User: My starting design is an antibody Fv against primosomal replication protein N from Ferrimonas.

Target: MSSVNRLVLTGTVPRAPKTLTGINGVPHSYFLLEHRSMQMEAGHKRPVYCKIQVVLSGHDTQPLLRYLELGCNITVAGFVGWQQGRDGQSKLVLHADTIEPIC

Starting design: VH: EVQLVQSGAEVKKPGASVKVSCKASGYTFTKVVIHWVRQAPGQGLEWIGGIDPKPRYTKYRQKFQGRVTMTADTSTSTVYMELSSLRSEDTAVYYCARPLYDEENKIIIYDLDVWGQGTLVTVSS VL: DVQVTQSPSSLSASVGDRVTITCRSSQSLTDFWDSKYLSWYLHKPGKAPQLLIYEGSNRASGVPDRFSGSGSGTDFTLTISSLQPEDFATYYCMQNYEFPYTFGQGTKVEIK

Predicted structure:
Amino acid sequence: MSSVNRLVLTGTVPRAPKTLTGINGVPHSYFLLEHRSMQMEAGHKRPVYCKIQVVLSGHDTQPLLRYLELGCNITVAGFVGWQQGRDGQSKLVLHADTIEPIC
Amino acid sequence: EVQLVQSGAEVKKPGASVKVSCKASGYTFTKVVIHWVRQAPGQGLEWIGGIDPKPRYTKYRQKFQGRVTMTADTSTSTVYMELSSLRSEDTAVYYCARPLYDEENKIIIYDLDVWGQGTLVTVSS
Amino acid sequence: DVQVTQSPSSLSASVGDRVTITCRSSQSLTDFWDSKYLSWYLHKPGKAPQLLIYEGSNRASGVPDRFSGSGSGTDFTLTISSLQPEDFATYYCMQNYEFPYTFGQGTKVEIK
């Protein structure tokens, strides 16, 4: 039985990504995704705001970074996991495999 | 070798417009954003905005919104910055600049590495 | 807007001196991943600015070892370990943590 873990989110990138190379030579690129929308919940519209840390890992994902410098809207898809950051805080991280620009 | 070569100095009257060009060479023009920065006499550096040549996308500092237009011509690898309704405070040297791009490793460092030589724009009565 | 403020605004120094310039930000420039959104530039009249330090502490290609950057959060430092004749210039820090990108007011390093 496979477990489903898939998040799709559209938002803006407030600051350009940074890339670090892991011990095994794999690049990991990191950025913040900000989301704002109006959602229907129990028959009512409500505003929604959230931020999520995103990581793109692997050589195949590096060409996707090209769209992120000036804060263009993007849709990101991947799986989520809990991770402690270098600032000591733990947050939900979106491990992306897909980025589609909406420019 | 990566180069950004700008158009020559301009003298304008208040209320006019100026269009400064920045021709890129030595890299793939559509892969890297171009930023514009100015320095007025006796002042520090001021970021104006940036343009992604393809897909064409712009971001402007709010104080210039409505007066600045950035465009790109991919056939000539050239970006343009047009500033309208010029004031004496717009007298400055205008620079184009691009981020550090490591083509070999395909890594972008978003700090401004390559700069054009600067274009002096003088606005006087 | 994120404000960055340099200290000092100017200084006089001799060849061989150790020079320290600070840049203080109105908010942290260090993200969840410990990436630093602060760079340092050298600028001489009539010349284009030159990138010295990127991402807080990394020297740009061709920049001599005497230049070093350090710091995190709101406080960053550029150090010139032994000032050379070509180092008399104005130095700027820049933040690119959020738009609009902003520069410090500059630090003019003059010959004593």
């Amino acid at each position: 039985m496979s477990s489903v873990n898939r998040l799709v989110l559209t938002g803006t990138v407030p600051r350009a990504p940074k890339t670090l190379t892991g011990i095994n030579g794999v690049p990991h690129s990191y950025f913040l995704l900000e989301h704002r929308s109006m959602q229907m919940e129990a028959g009512h519209k409500r505003p929604v705001y959230c931020k999520i840390q995103v990581v793109l890992s692997g050589h195949d994902t590096q060409p996707l970074l090209r769209y992120l410098e000036l804060g263009c809207n993007i849709t990101v898809a991947g799986f989520v996991g809990w991770q402690q950051g270098r600032d000591g805080q733990s947050k939900l991280v979106l491990h992306a495999d897909t980025i589609e620009p909406i420019c | 070798e990566v180069q950004l070569v700008q158009s020559g100095a301009e003298v304008k009257k208040p209320g006019a417009s100026v269009k400064v060009s920045c021709k890129a060479s030595g890299y793939t023009f559509t892969k890297v954003v171009i930023h514009w920065v100015r320095q007025a006499p006796g002042q520090g550096l001021e970021w104006i905005g940036g343009i992604d040549p393809k897909p064409r996308y712009t971001k402007y500092r709010q104080k210039f919104q409505g007066r600045v237009t950035m465009t790109a011509d991919t056939s000539t690898s050239t970006v343009y910055m047009e500033l309208s309704s010029l004031r004496s405070e717009d007298t400055a040297v205008y620079y184009c600049a691009r981020p550090l791009y490591d083509e070999e490793n395909k890594i972008i460092i978003y700090d401004l590495d390559v700069w054009g030589q600067g274009t002096l724009v003088t606005v006087s009565s | 807007d994120v404000q960055v403020t340099q200290s000092p605004s100017s200084l006089s120094a001799s060849v061989g001196d150790r020079v320290t310039i600070t840049c203080r930000s109105s908010q942290s420039l260090t993200d969840f991943w410990d990436s630093k959104y602060l760079s340092w530039y050298l600028h001489k009249p009539g010349k284009a600015p030159q990138l010295l330090i990127y991402e807080g502490s990394n020297r740009a290609s061709g920049v001599p070892d005497r230049f070093s950057g350090s710091g995190s959060g709101t406080d960053f430092t550029l150090t010139i370990s032994s000032l050379q004749p070509e180092d008399f210039a104005t130095y700027y820090c820049m933040q690119n943590y959020e738009f609009p990108y902003t520069f410090g007011q500059g630090t003019k390093v003059e010959i004593k």

How does it sit?

Reply: Every structure and binding verdict here comes from a computed prediction, not a measurement. Numbering is sequential along each chain.

Heavy-chain loops gather around target R66, E69 and L70: heavy-chain D52 forms a salt bridge with the arginine, H35 hydrogen-bonds to the glutamate, and Y57 lies against the leucine. Light-chain F32 and W33 rest on the target's strands around Q53, while light-chain Y37, E55 and Y97 meet the stretch from target R15 to K18.

User: What happens in a first trial of heavy-chain P55R with light-chain F32P?

Reply: The pair underperforms the start badly in silico. Originally, heavy-chain P55 touches target Y67, and light-chain F32 lies against target Q53, G85 and K91, with a backbone hydrogen bond to R86. The variant cannot be placed reliably. Proline lacks both an aromatic ring and a backbone NH, which could matter, but either swap may be responsible.

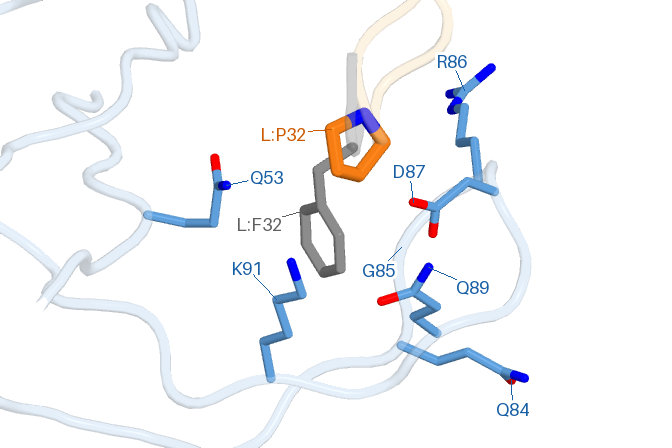
Light-chain F32P overlaid on the earlier pose near target Q53, G85, R86 and K91, with the old side chain gray, the new one orange and target residues blue. Only one of the repeated predictions is pictured each time, with dashes for its possible hydrogen bonds; some don't hold up in repeat predictions, and the text doesn't count them.

User: And light-chain W33Y?

Reply: It comes out level, so the start remains the working design. Tyrosine keeps contact with target Y30, trades V93 for L20, and hydrogen-bonds to Q83 instead of Q53. The gains and losses seem to cancel.

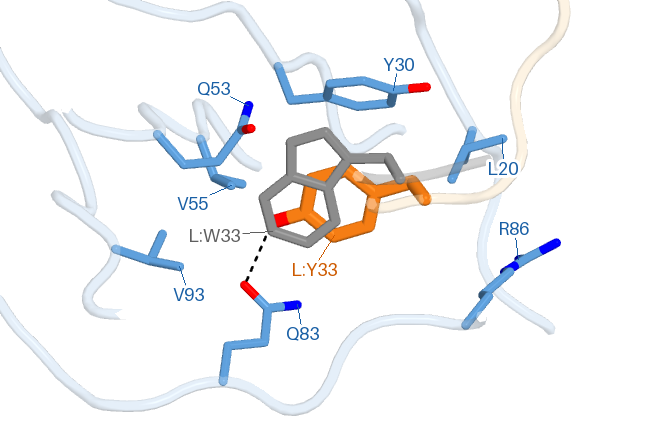
Light-chain W33Y among target L20, Y30, Q53, Q83 and V93.

User: What about light-chain S35F?

Reply: This swap outperforms the start in silico and is carried forward. Serine reaches only target K18, whereas phenylalanine also covers L20 and Y30. The ring probably buries a nonpolar patch on these strands that serine is too small to span.

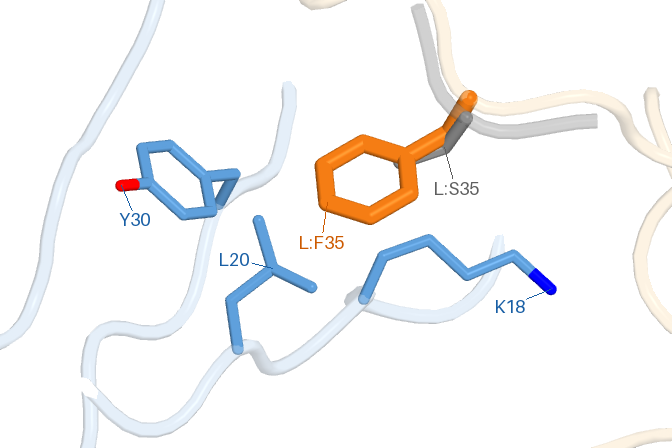
Light-chain S35F beside target K18, L20 and Y30.

User: Suppose heavy-chain P53E comes with light-chain F35D.

Reply: That heavily underperforms the working design in silico, and no dependable pose emerges. Aspartate puts a charge where the ring covered target L20 and Y30. Heavy-chain P53 has no consistent target contact but may shape its loop, so the blame cannot be assigned.

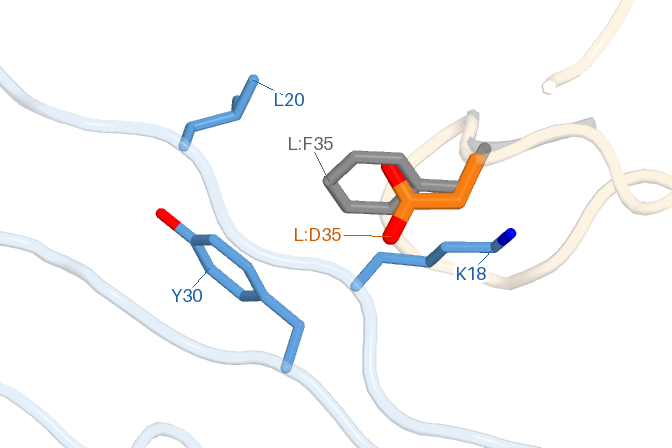
Light-chain F35D overlaid on the earlier pose, with target K18, L20 and Y30.

User: How does light-chain Y97E fare?

Reply: In silico it underperforms by a wide margin. Glutamate forms a salt bridge with target R15, but the backbone hydrogen bond to that residue goes, as does the bond from light-chain Y37 to target A16. Charge pairing apparently cannot replace the tyrosine's fit.

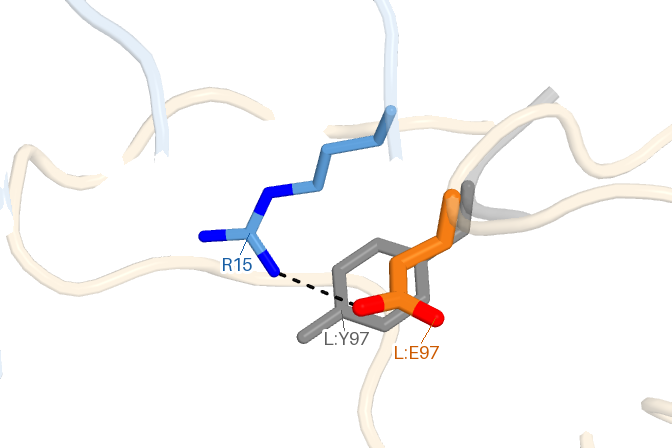
Light-chain Y97E next to target R15.

User: And heavy-chain V33L/P55D?

Reply: The pair underperforms in silico. Leucine touches target E69 and L70 as valine does, while aspartate exchanges contact with target Y67 for a salt bridge to R66. Heavy-chain T30 and K54 lose their backbone hydrogen bonds to that arginine. This rearrangement may be the cost, though neither swap is isolated.

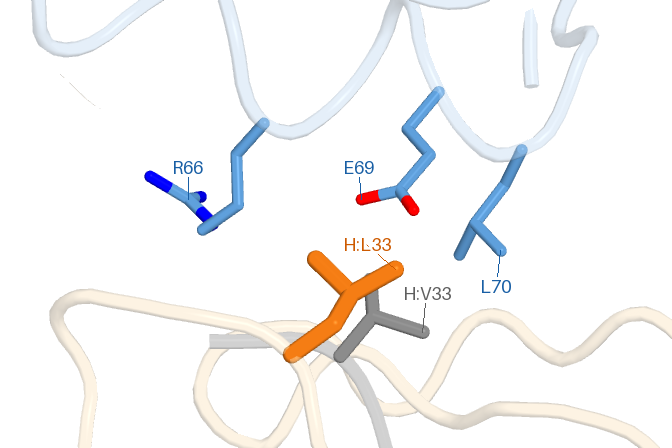
Heavy-chain V33L near target R66, E69 and L70.

User: What does heavy-chain V32F do?

Reply: It outperforms the working design in silico and is kept. Neither side chain has a lasting contact with the target, so contacts do not explain the gain. An effect on loop shape is one possibility.

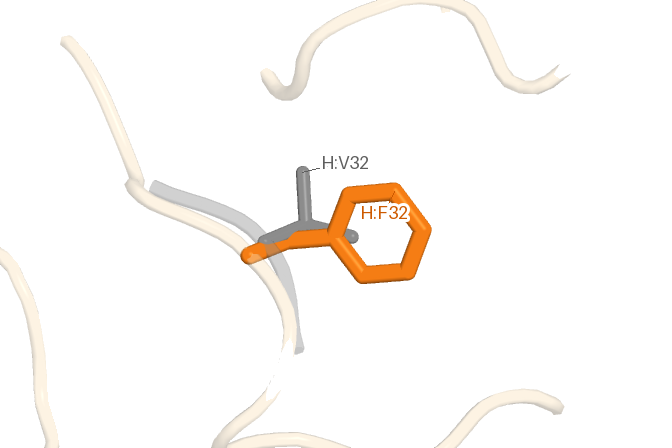
Heavy-chain V32F, with no target residue close enough to draw.

User: How about heavy-chain V33S with light-chain D34G?

Reply: Together they outperform in silico, and both join the working design. Serine replaces valine's packing against target E69 and L70 with a hydrogen bond to E69, and heavy-chain Y57 gains one to the backbone of target G71. Glycine gives up most of aspartate's contact with target R86. A small hydroxyl plausibly suits the glutamate, but either swap could supply the benefit.

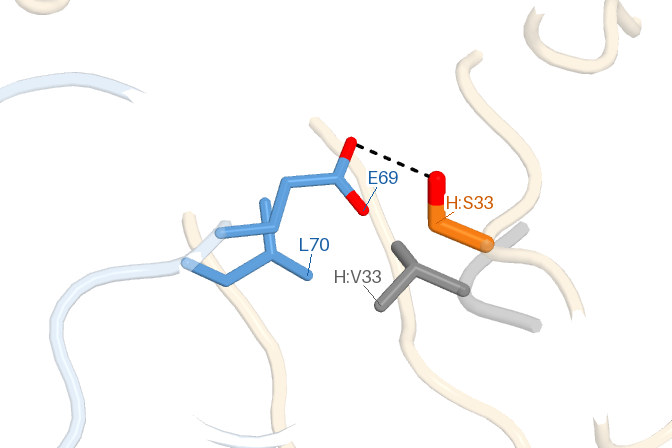
Heavy-chain V33S beside target E69 and L70.

User: And heavy-chain Y110V?

Reply: Valine underperforms in silico. It still meets target A16 and E69 but loses P17, suggesting that this loop surface needs the reach of a ring.

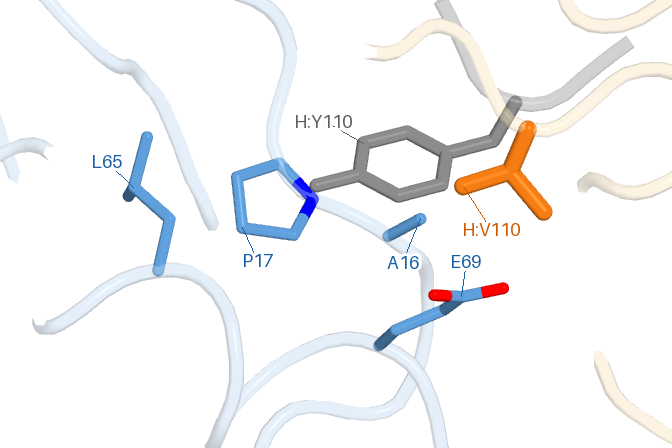
Heavy-chain Y110V with target A16, P17, L65 and E69.

User: What comes of heavy-chain G50Y?

Reply: This trial underperforms severely in silico. Glycine only grazes target L70, and tyrosine finds no stable contact. Heavy-chain S33 and H35 both lose their hydrogen bonds to target E69, so the added bulk probably disturbs the neighbouring interface.

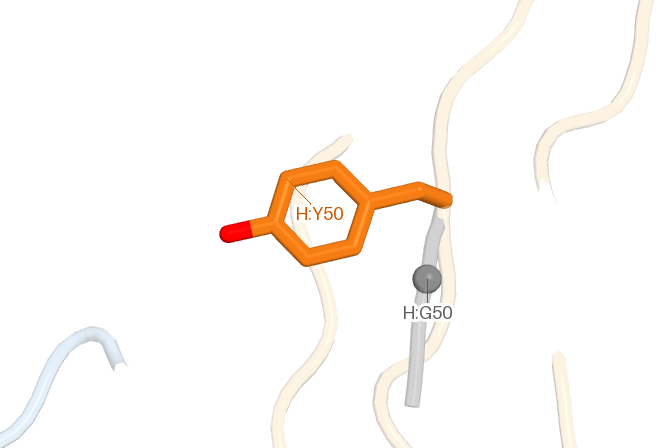
Heavy-chain G50Y, with no target residue within drawing range.

User: What about light-chain W33Y/F35S?

Reply: It underperforms the working design in silico. Tyrosine loses target V55 and V93 and shifts the hydrogen bond from Q53 to Q83. Serine hydrogen-bonds to target Y30 but no longer covers L20. Since light-chain W33Y alone made little difference earlier, losing the phenylalanine is the likelier cause.

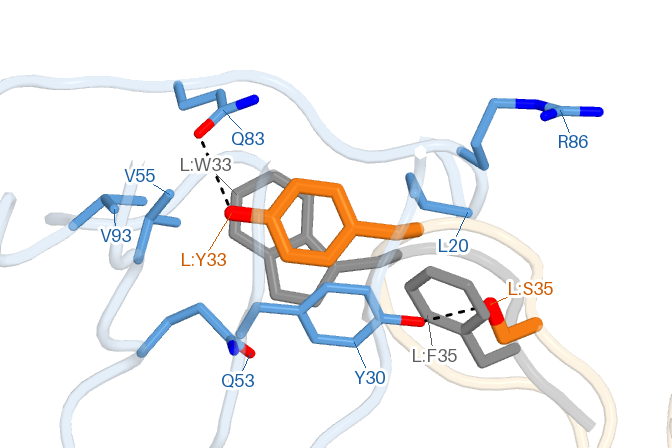
Light-chain W33Y/F35S among target L20, Y30, Q53, V55, Q83 and V93.

User: Does heavy-chain I107L change anything?

Reply: The prediction is essentially unchanged, and isoleucine stays. Both isomers rest against target T19, which seems indifferent to where the side chain branches.

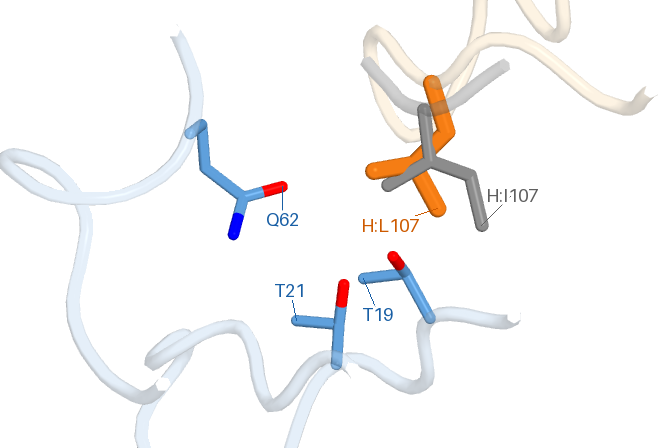
Heavy-chain I107L near target T19, T21 and Q62.

User: And heavy-chain Y110F?

Reply: It roughly ties in silico and is not adopted. Phenylalanine retains target A16, P17 and E69 and adds L65. Read alongside the valine trial, this suggests that the ring matters more than the hydroxyl.

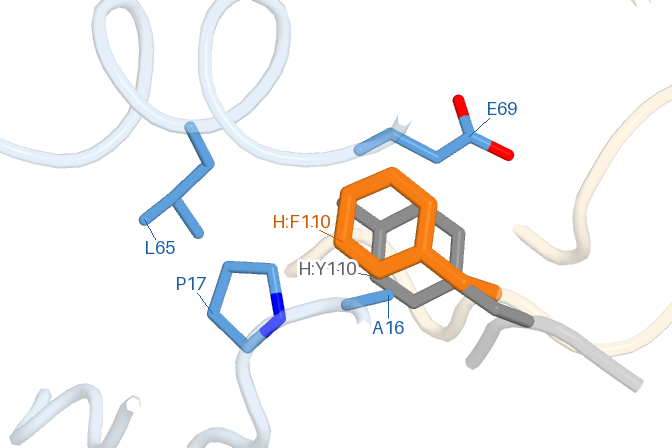
Heavy-chain Y110F with target A16, P17, L65 and E69.

User: How does heavy-chain K54Q compare?

Reply: It performs about the same, so lysine remains. Both residues hydrogen-bond to target R66 through their backbone, which may be why the side chain's charge matters little.

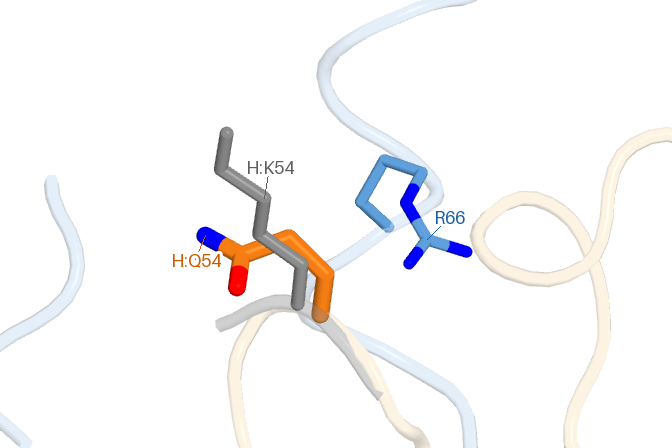
Heavy-chain K54Q beside target R66.

User: Suppose the swaps are light-chain W33Y/F35A.

Reply: That combination underperforms in silico. Tyrosine again bonds to target Q83, while alanine touches only target K18, giving up L20 and Y30. Being nonpolar is apparently not enough at light-chain position 35 without the size to cover the patch.

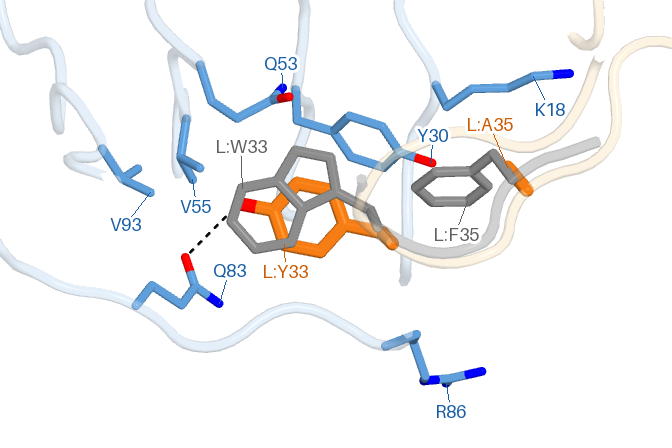
Light-chain W33Y/F35A among target K18, Y30, Q53 and Q83.

User: What happens with heavy-chain S33Y?

Reply: In silico, tyrosine greatly underperforms serine. It presses against target E69 and bonds to the backbone of L70, but the hydrogen bond to the glutamate disappears. The ring may be too large to position its hydroxyl as serine does.

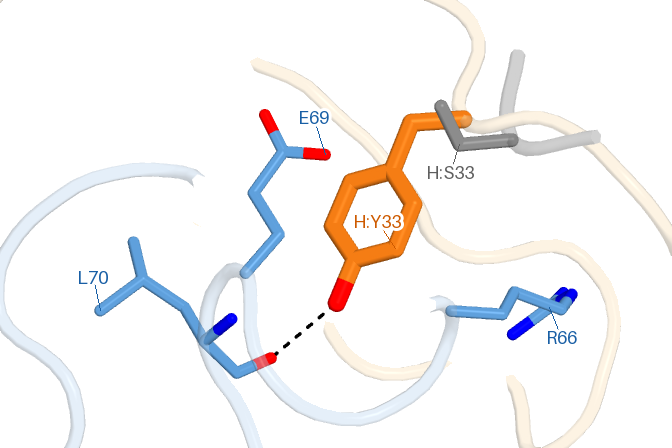
Heavy-chain S33Y near target R66, E69 and L70.

User: And heavy-chain G50A?

Reply: It is on a par with the working design, which keeps glycine. Alanine makes fuller contact with target L70, while light-chain Y37 loses its bond to target A16. There seems to be room for a methyl group where tyrosine is not tolerated.

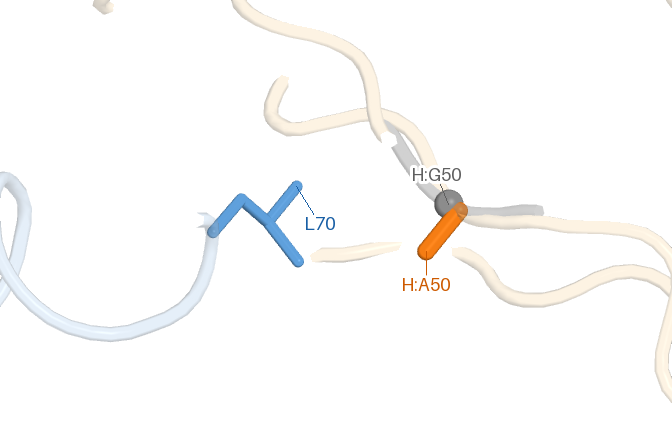
Heavy-chain G50A next to target L70.

User: What about light-chain W33F/F35S?

Reply: This pair underperforms sharply in silico. Phenylalanine keeps packing against target Y30, Q53 and V55 but loses V93 and the hydrogen bond to Q53, and serine again gives up target L20. Light-chain W33Y/F35S differs by just one hydroxyl and suffers less, suggesting that a hydrogen bond to a target glutamine matters, at least in this setting.

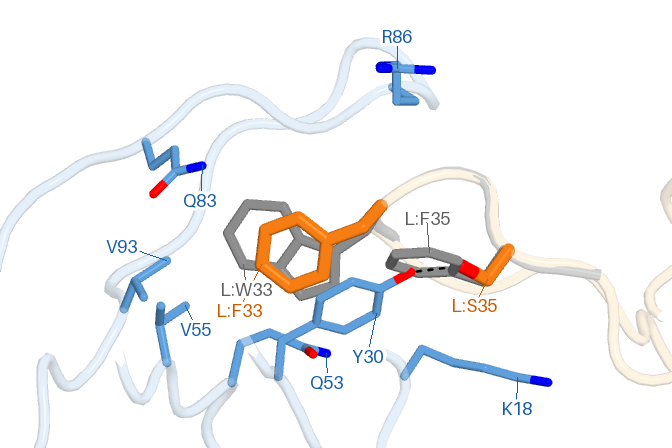
Light-chain W33F/F35S among target K18, Y30, Q53, V55 and V93.

User: Which design ranks best overall?

Reply: The one carrying heavy-chain V32F/V33S and light-chain D34G/S35F. It far outperforms the start in silico, and its interface is predicted with confidence.

Final design: VH: EVQLVQSGAEVKKPGASVKVSCKASGYTFTKFSIHWVRQAPGQGLEWIGGIDPKPRYTKYRQKFQGRVTMTADTSTSTVYMELSSLRSEDTAVYYCARPLYDEENKIIIYDLDVWGQGTLVTVSS VL: DVQVTQSPSSLSASVGDRVTITCRSSQSLTDFWGFKYLSWYLHKPGKAPQLLIYEGSNRASGVPDRFSGSGSGTDFTLTISSLQPEDFATYYCMQNYEFPYTFGQGTKVEIK

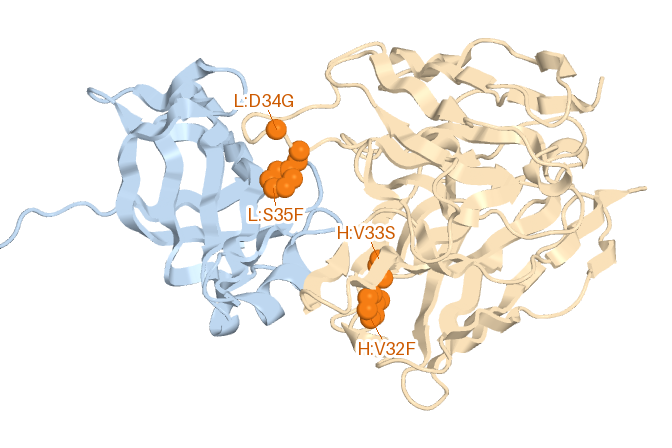
The whole final complex, with the target pale blue, the binder pale orange and side chains that differ from the start as orange spheres.

User: So what does this target want from a binder?

Reply: The predictions favor aromatic cover on its strands: light-chain F35 over target K18, L20 and Y30, and a ring that can hydrogen-bond, tryptophan or tyrosine, at light-chain position 33, with F32 alongside. Along the target loop from R15 to P17, they favor light-chain Y97 and either tyrosine or phenylalanine at heavy-chain position 110.

Around target E69 and L70, the preferred arrangement has compact hydrogen-bond donors, heavy-chain S33 and H35, with glycine or alanine at heavy-chain position 50. Heavy-chain F32 is also favored for reasons the contacts do not show, while heavy-chain positions 54 and 107 accept the modest swaps tried.

The predictions argue against tyrosine's bulk at heavy-chain positions 33 and 50, and against shrinking light-chain F35 or heavy-chain Y110. They also discourage trading existing hydrogen bonds for charge pairs, since the variants that do so at target R15 and R66 both underperform in silico.